Mutating an antibody Fv against an SCP domain-containing protein

The target is an SCP domain-containing protein from Plagiorchiida.

Target sequence: MQFGLGCITLTLLLVSGLSKITEREKHSLLTLHNQAREKALLGKILGQPAALRMPMMVWDDRLAQKAEIWSNKCTVGHDSKSDRADPRWSWVGQNFAAGGSVELGFNLWFNEHSSYNISTLKCNGVCGHYTQIIWADSTSLGCGVTDCPRSTFLYGKSIVCNYGPG

Starting Fv, numbered sequentially along each chain: VH: EVQLVESGGGLIQPGGSLRLSCVVSGFSLRLSELSWIRQAPGKGLEWVSVIYGENHIGYADSVKGRFTISRDSSQNTLYLQMNSLRAEDTAVYYCARNDFDDYAWGQGTLVTVSS VL: DIQMTQSPSPLSASVGDRVTITCQASQDVSNYVNWYQQKPGKAPKLLIHDATNLQAGVPSRFSGSGSGTDFTFTISSLQPEDIATYYCQQLADLPYTFGGGTKVEIK

All structures here are modeled, and every statement about binding is a prediction from those models, not a measurement.

The first design carries L:D93N (L: marks the light chain, H: the heavy, and target residues have no prefix), and predicted binding is improved. In CDR-L3, aspartate touches T22 and hydrogen-bonds to the backbone of E23. Asparagine keeps that bond, though not the T22 contact, and L:L91 gains contact with R24. A neutral amide may sit more comfortably beside acidic E23. This becomes the running best.

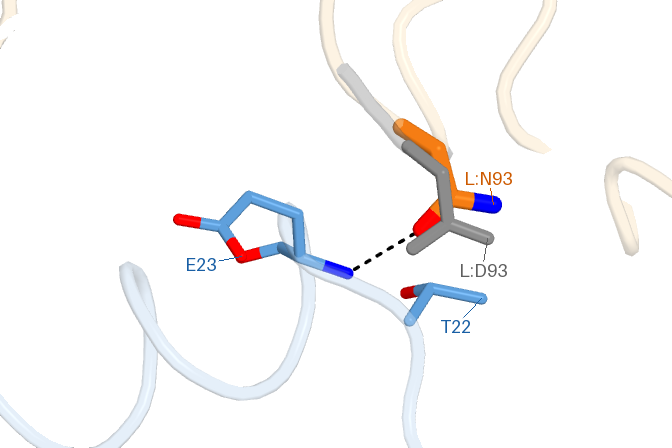
L:D93N near T22 and E23, with the old side chain gray, the new one orange and target residues blue. In every panel, a dashed line is a polar contact in that particular model; only those that persist from model to model count as bonds in the text.

With L:A92E, the Fv is predicted to bind far worse. The alanine lies against T22 while its backbone hydrogen-bonds to the backbone of E23 and R24. The mutant cannot be placed reliably on the target, perhaps because such a close approach leaves no room for a longer side chain.

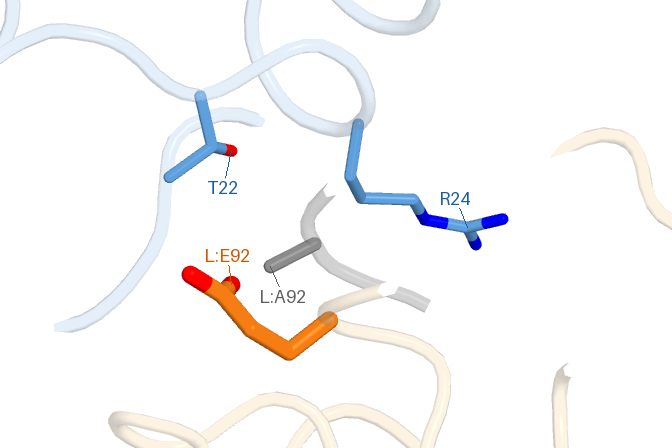
L:A92E with target T22 and R24.

L:N93S is predicted to weaken binding greatly. Where asparagine bonds to the E23 backbone, serine only grazes that residue. It is probably too short to make the bond that both aspartate and asparagine form.

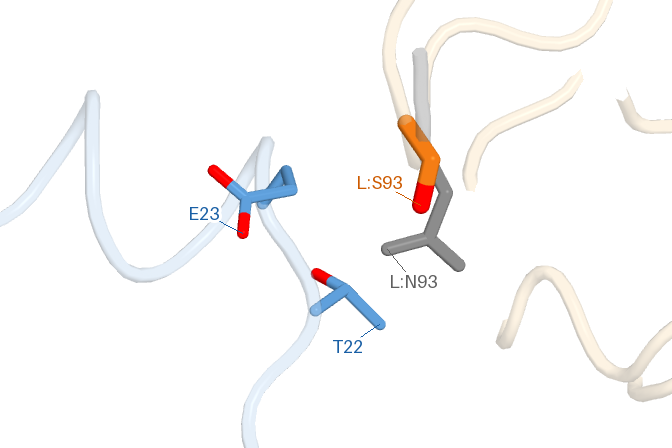
L:N93S beside T22 and E23.

Next comes L:Y32H, and predicted binding is sharply reduced. This CDR-L1 tyrosine rests against R24 and E25 and hydrogen-bonds to E25. Histidine yields no dependable model of the complex; its smaller ring plausibly cannot cover the same surface or reach as far as the tyrosine hydroxyl.

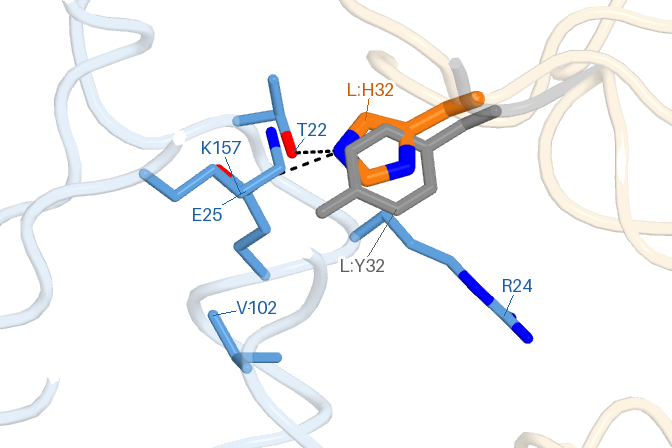
L:Y32H among T22, R24, E25, V102 and K157.

The H:F100H design is predicted to bind worse. Phenylalanine in CDR-H3 contacts S28, T31, L32 and E103. Histidine keeps the latter two and adds a hydrogen bond to Q35. Around R24, H:Y103 gains a hydrogen bond, but H:E33 loses its salt bridge and L:L91 its backbone bond. The new polar contacts apparently do not repay the losses.

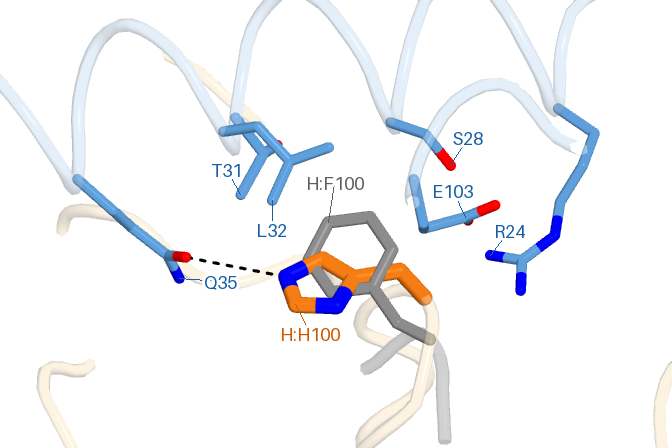
H:F100H with R24, S28, T31, L32, Q35 and E103.

H:L31F is predicted to strengthen binding. Leucine in CDR-H1 touches Q35 and M56, and phenylalanine extends this to T31, N34 and E38. Although these helical residues are polar, their side chains contain carbon surfaces that a broad ring can cover, which likely explains the gain. The running best now carries L:D93N and H:L31F.

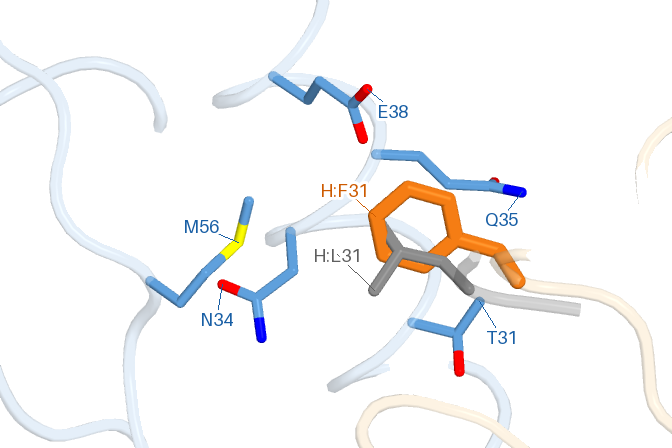
H:L31F against T31, N34, Q35, E38 and M56.

For H:Y103Q, predicted binding is reduced. This CDR-H3 tyrosine has no consistent target contact in the running best, and glutamine only brushes R24. L:L91 loses its backbone bond to R24, while L:D28 leaves the like-charged D147. Any cost seems indirect, possibly through the way the loops are supported.

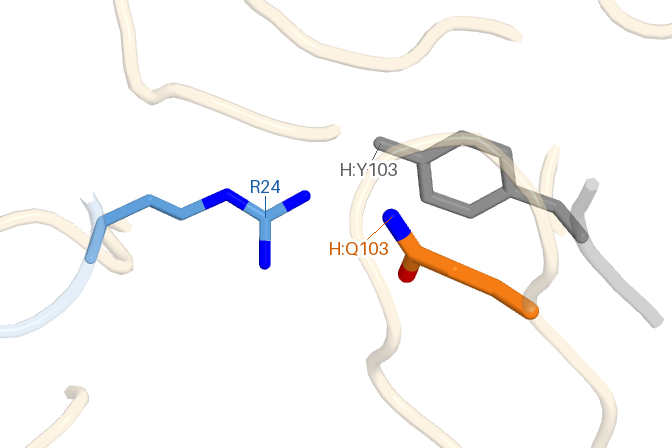
H:Y103Q near target R24.

L:Y96H leaves predicted binding essentially unchanged. The CDR-L3 tyrosine skims E23 and R24, histidine skims only R24, and L:N93 loses a contact it makes with T22 in the running best. So peripheral a ring probably contributes little. The running best keeps tyrosine.

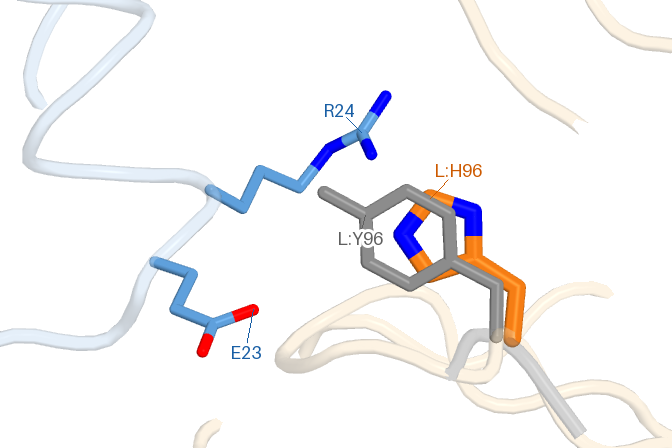
L:Y96H with E23 and R24.

With H:S32N, the design is predicted to bind worse. Neither residue holds a contact with this target from its place in CDR-H1, yet R24 changes partners, losing H:E33 and L:L91 and gaining H:Y103 and L:D50. The larger side chain may disturb its neighbor H:E33, but the contacts do not settle the cause.

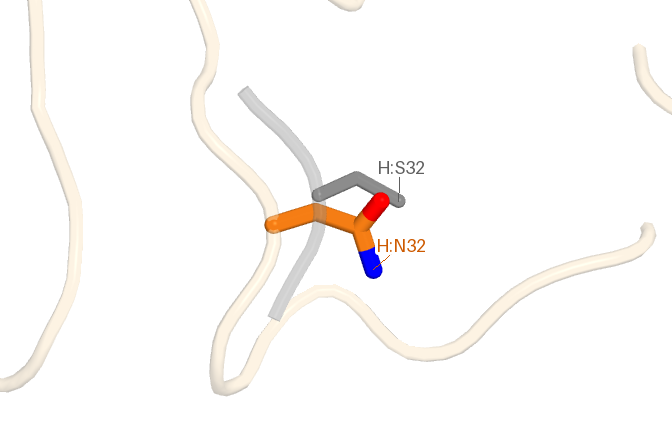
H:S32N, with no target residue near enough to draw.

Combining H:Y52M, H:F100R and L:Y32N greatly reduces predicted binding. Three aromatic rings go at once: H:Y52 from H27, H:F100 from S28, L32 and E103, and L:Y32 from T22, R24 and E25. No trustworthy bound arrangement emerges, and the damage cannot be assigned to one mutation.

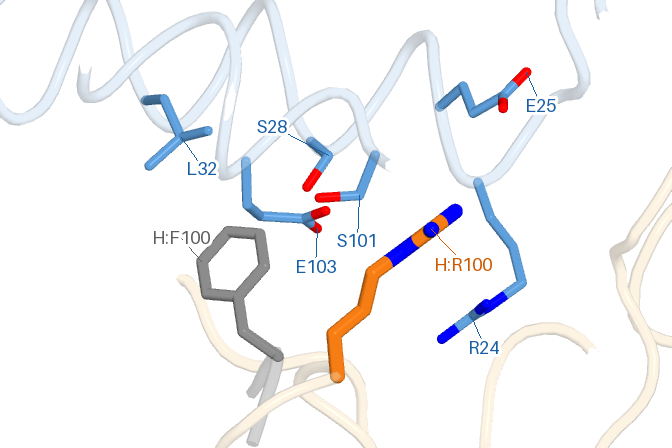
H:F100R surrounded by R24, E25, S28, L32, S101 and E103.

L:A92F is predicted to bind far worse. Alanine's T22 contact and backbone pairing with E23 and R24 give way to an uncertain placement of the Fv. Phenylalanine and glutamate share little except being larger than alanine, which points to crowding.

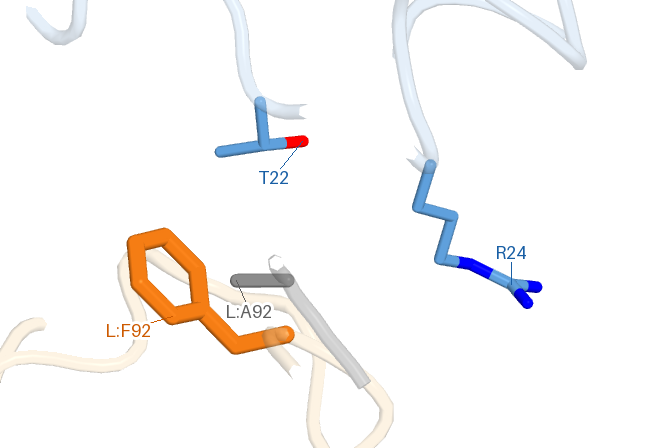
L:A92F beside T22 and R24.

Predicted binding stays about the same with H:Y52G. Glycine gives up the CDR-H2 tyrosine's contact with H27. The H:E33 salt bridge to R24 also goes, as do contacts of H:F100 with L32 and L:Y32 with R24. In exchange, H:E54 touches L30 and hydrogen-bonds to N34, and H:N98 makes a backbone bond to R24. These changes may cancel out. The mutation is not kept.

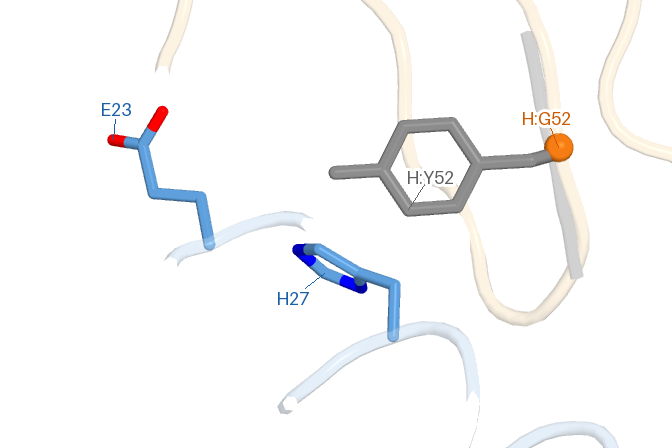
H:Y52G with E23 and H27.

L:N93S, now tried with H:L31F present, again is predicted to weaken binding greatly. Asparagine touches T22 and bonds to the E23 backbone, whereas serine keeps no stable contact. The heavy-chain gain evidently does not cover this loss.

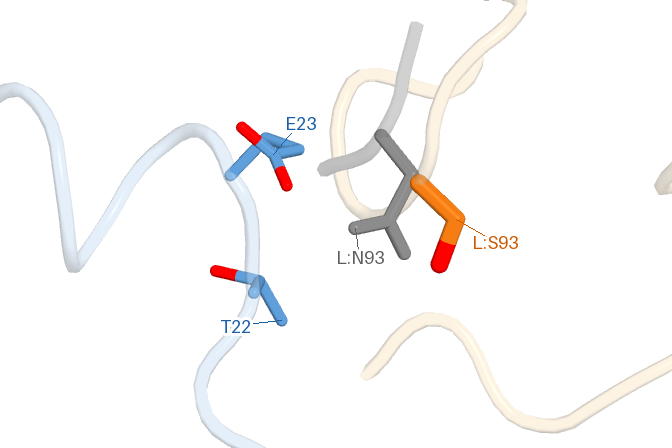
L:N93S near target T22 and E23.

With L:A92N, predicted binding falls steeply. In place of alanine's close fit against T22, E23 and R24, there is no reliable docking. Acidic, aromatic and neutral polar replacements have now fared alike, so size looks like the limit.

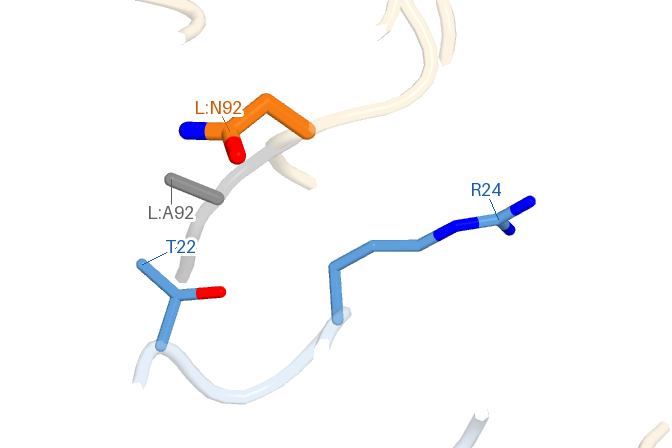
L:A92N with T22 and R24.

Together, H:E54G, H:Y103Q and L:Y96H are predicted to strengthen binding. In CDR-H2, H:E54 has no lasting contact, but glycine makes a backbone hydrogen bond to T31. H:Q103 grazes R24, and L:H96 loses the tyrosine's faint contacts. H:N98 gains a backbone bond to R24 as L:L91 loses one, L:N93 shifts its packing from T22 to E23, and H:F100 leaves L32. Glycine may let the loop approach the helix. Its partners did not help singly, but it is not tested alone, so the credit belongs to the combination. All three join the running best.

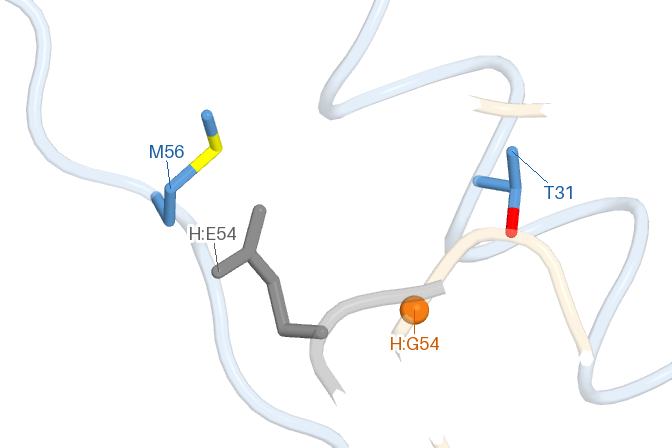
H:E54G near T31 and M56.

The design with H:F100L, L:Y32F and L:A92T is predicted to bind far worse, and its position on the target is unresolved. It shrinks the side chain lying on R24, S28 and V102, removes the hydroxyl that likely bonds to E25, and puts a branched residue against T22. Any of these could contribute.

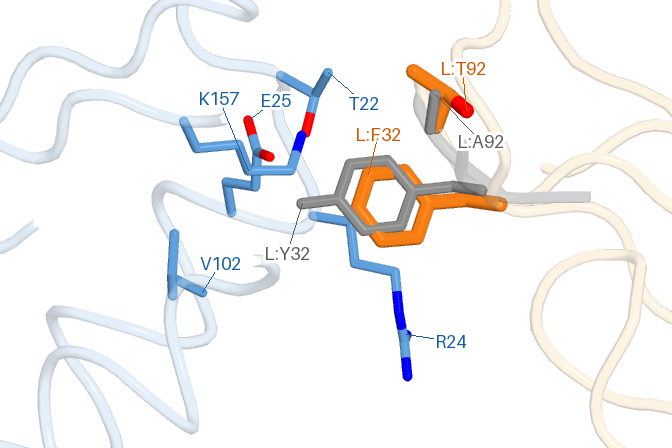
L:Y32F and L:A92T among T22, R24, E25, V102 and K157.

For H:R30A, H:F100L and L:Y32S together, predicted binding is greatly reduced. The Fv shifts on the target. H:A30 merely brushes M56, where arginine formed a salt bridge with E38. H:L100 makes a backbone bond to R24 and touches S28, L32 and E103, leaving V102. L:S32 bonds to T22 instead of E25. Despite some new packing elsewhere, H:F31 and H:G54 lose T31, and H:E33 loses its bridge to R24. The individual costs cannot be separated.

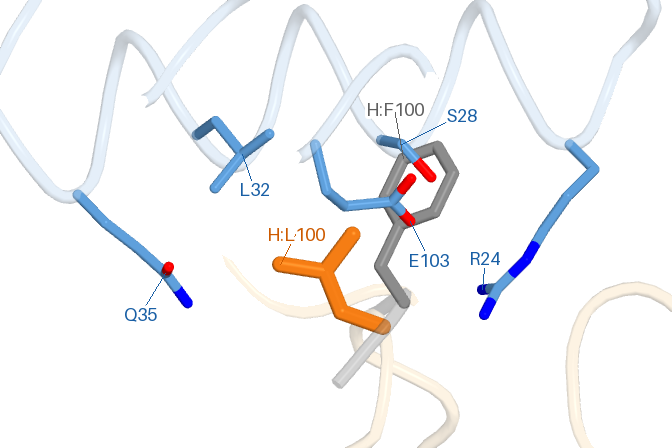
H:F100L with R24, S28, L32, Q35 and E103, the old binder overlaid on the new pose.

The best design overall carries H:L31F, H:E54G, H:Y103Q, L:D93N and L:Y96H. It is predicted to bind far better than the starting Fv, with a confidently modeled interface.

Final sequence: VH: EVQLVESGGGLIQPGGSLRLSCVVSGFSLRFSELSWIRQAPGKGLEWVSVIYGGNHIGYADSVKGRFTISRDSSQNTLYLQMNSLRAEDTAVYYCARNDFDDQAWGQGTLVTVSS VL: DIQMTQSPSPLSASVGDRVTITCQASQDVSNYVNWYQQKPGKAPKLLIHDATNLQAGVPSRFSGSGSGTDFTFTISSLQPEDIATYYCQQLANLPHTFGGGTKVEIK

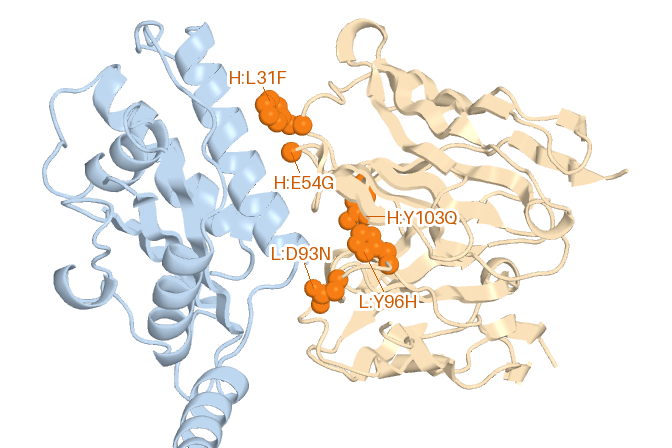
The final complex, with the target pale blue, the binder pale orange and side chains that differ from the start as orange spheres.

The predictions favor a close light-chain fit against T22 through E25, where a helix begins. That means a small alanine at L:92 for backbone pairing, asparagine at L:93 to reach the E23 backbone, and tyrosine at L:32 to cover R24 and bond to E25. Further along the helix, they favor phenylalanine at H:31 across T31, N34, Q35 and E38, and phenylalanine over histidine at H:100 beside S28. Glycine at H:54 is favored in the company of H:Q103 and L:H96.

The final model also pairs H:R30 with E38, H:E33 with R24, and L:S30 with D147 and K157, though none of these is tested alone. The rings at H:52 and L:96 appear more negotiable. The predictions argue against enlarging L:A92, shortening L:N93 to serine or replacing L:Y32, and they call for caution even at positions without steady target contact, such as H:S32.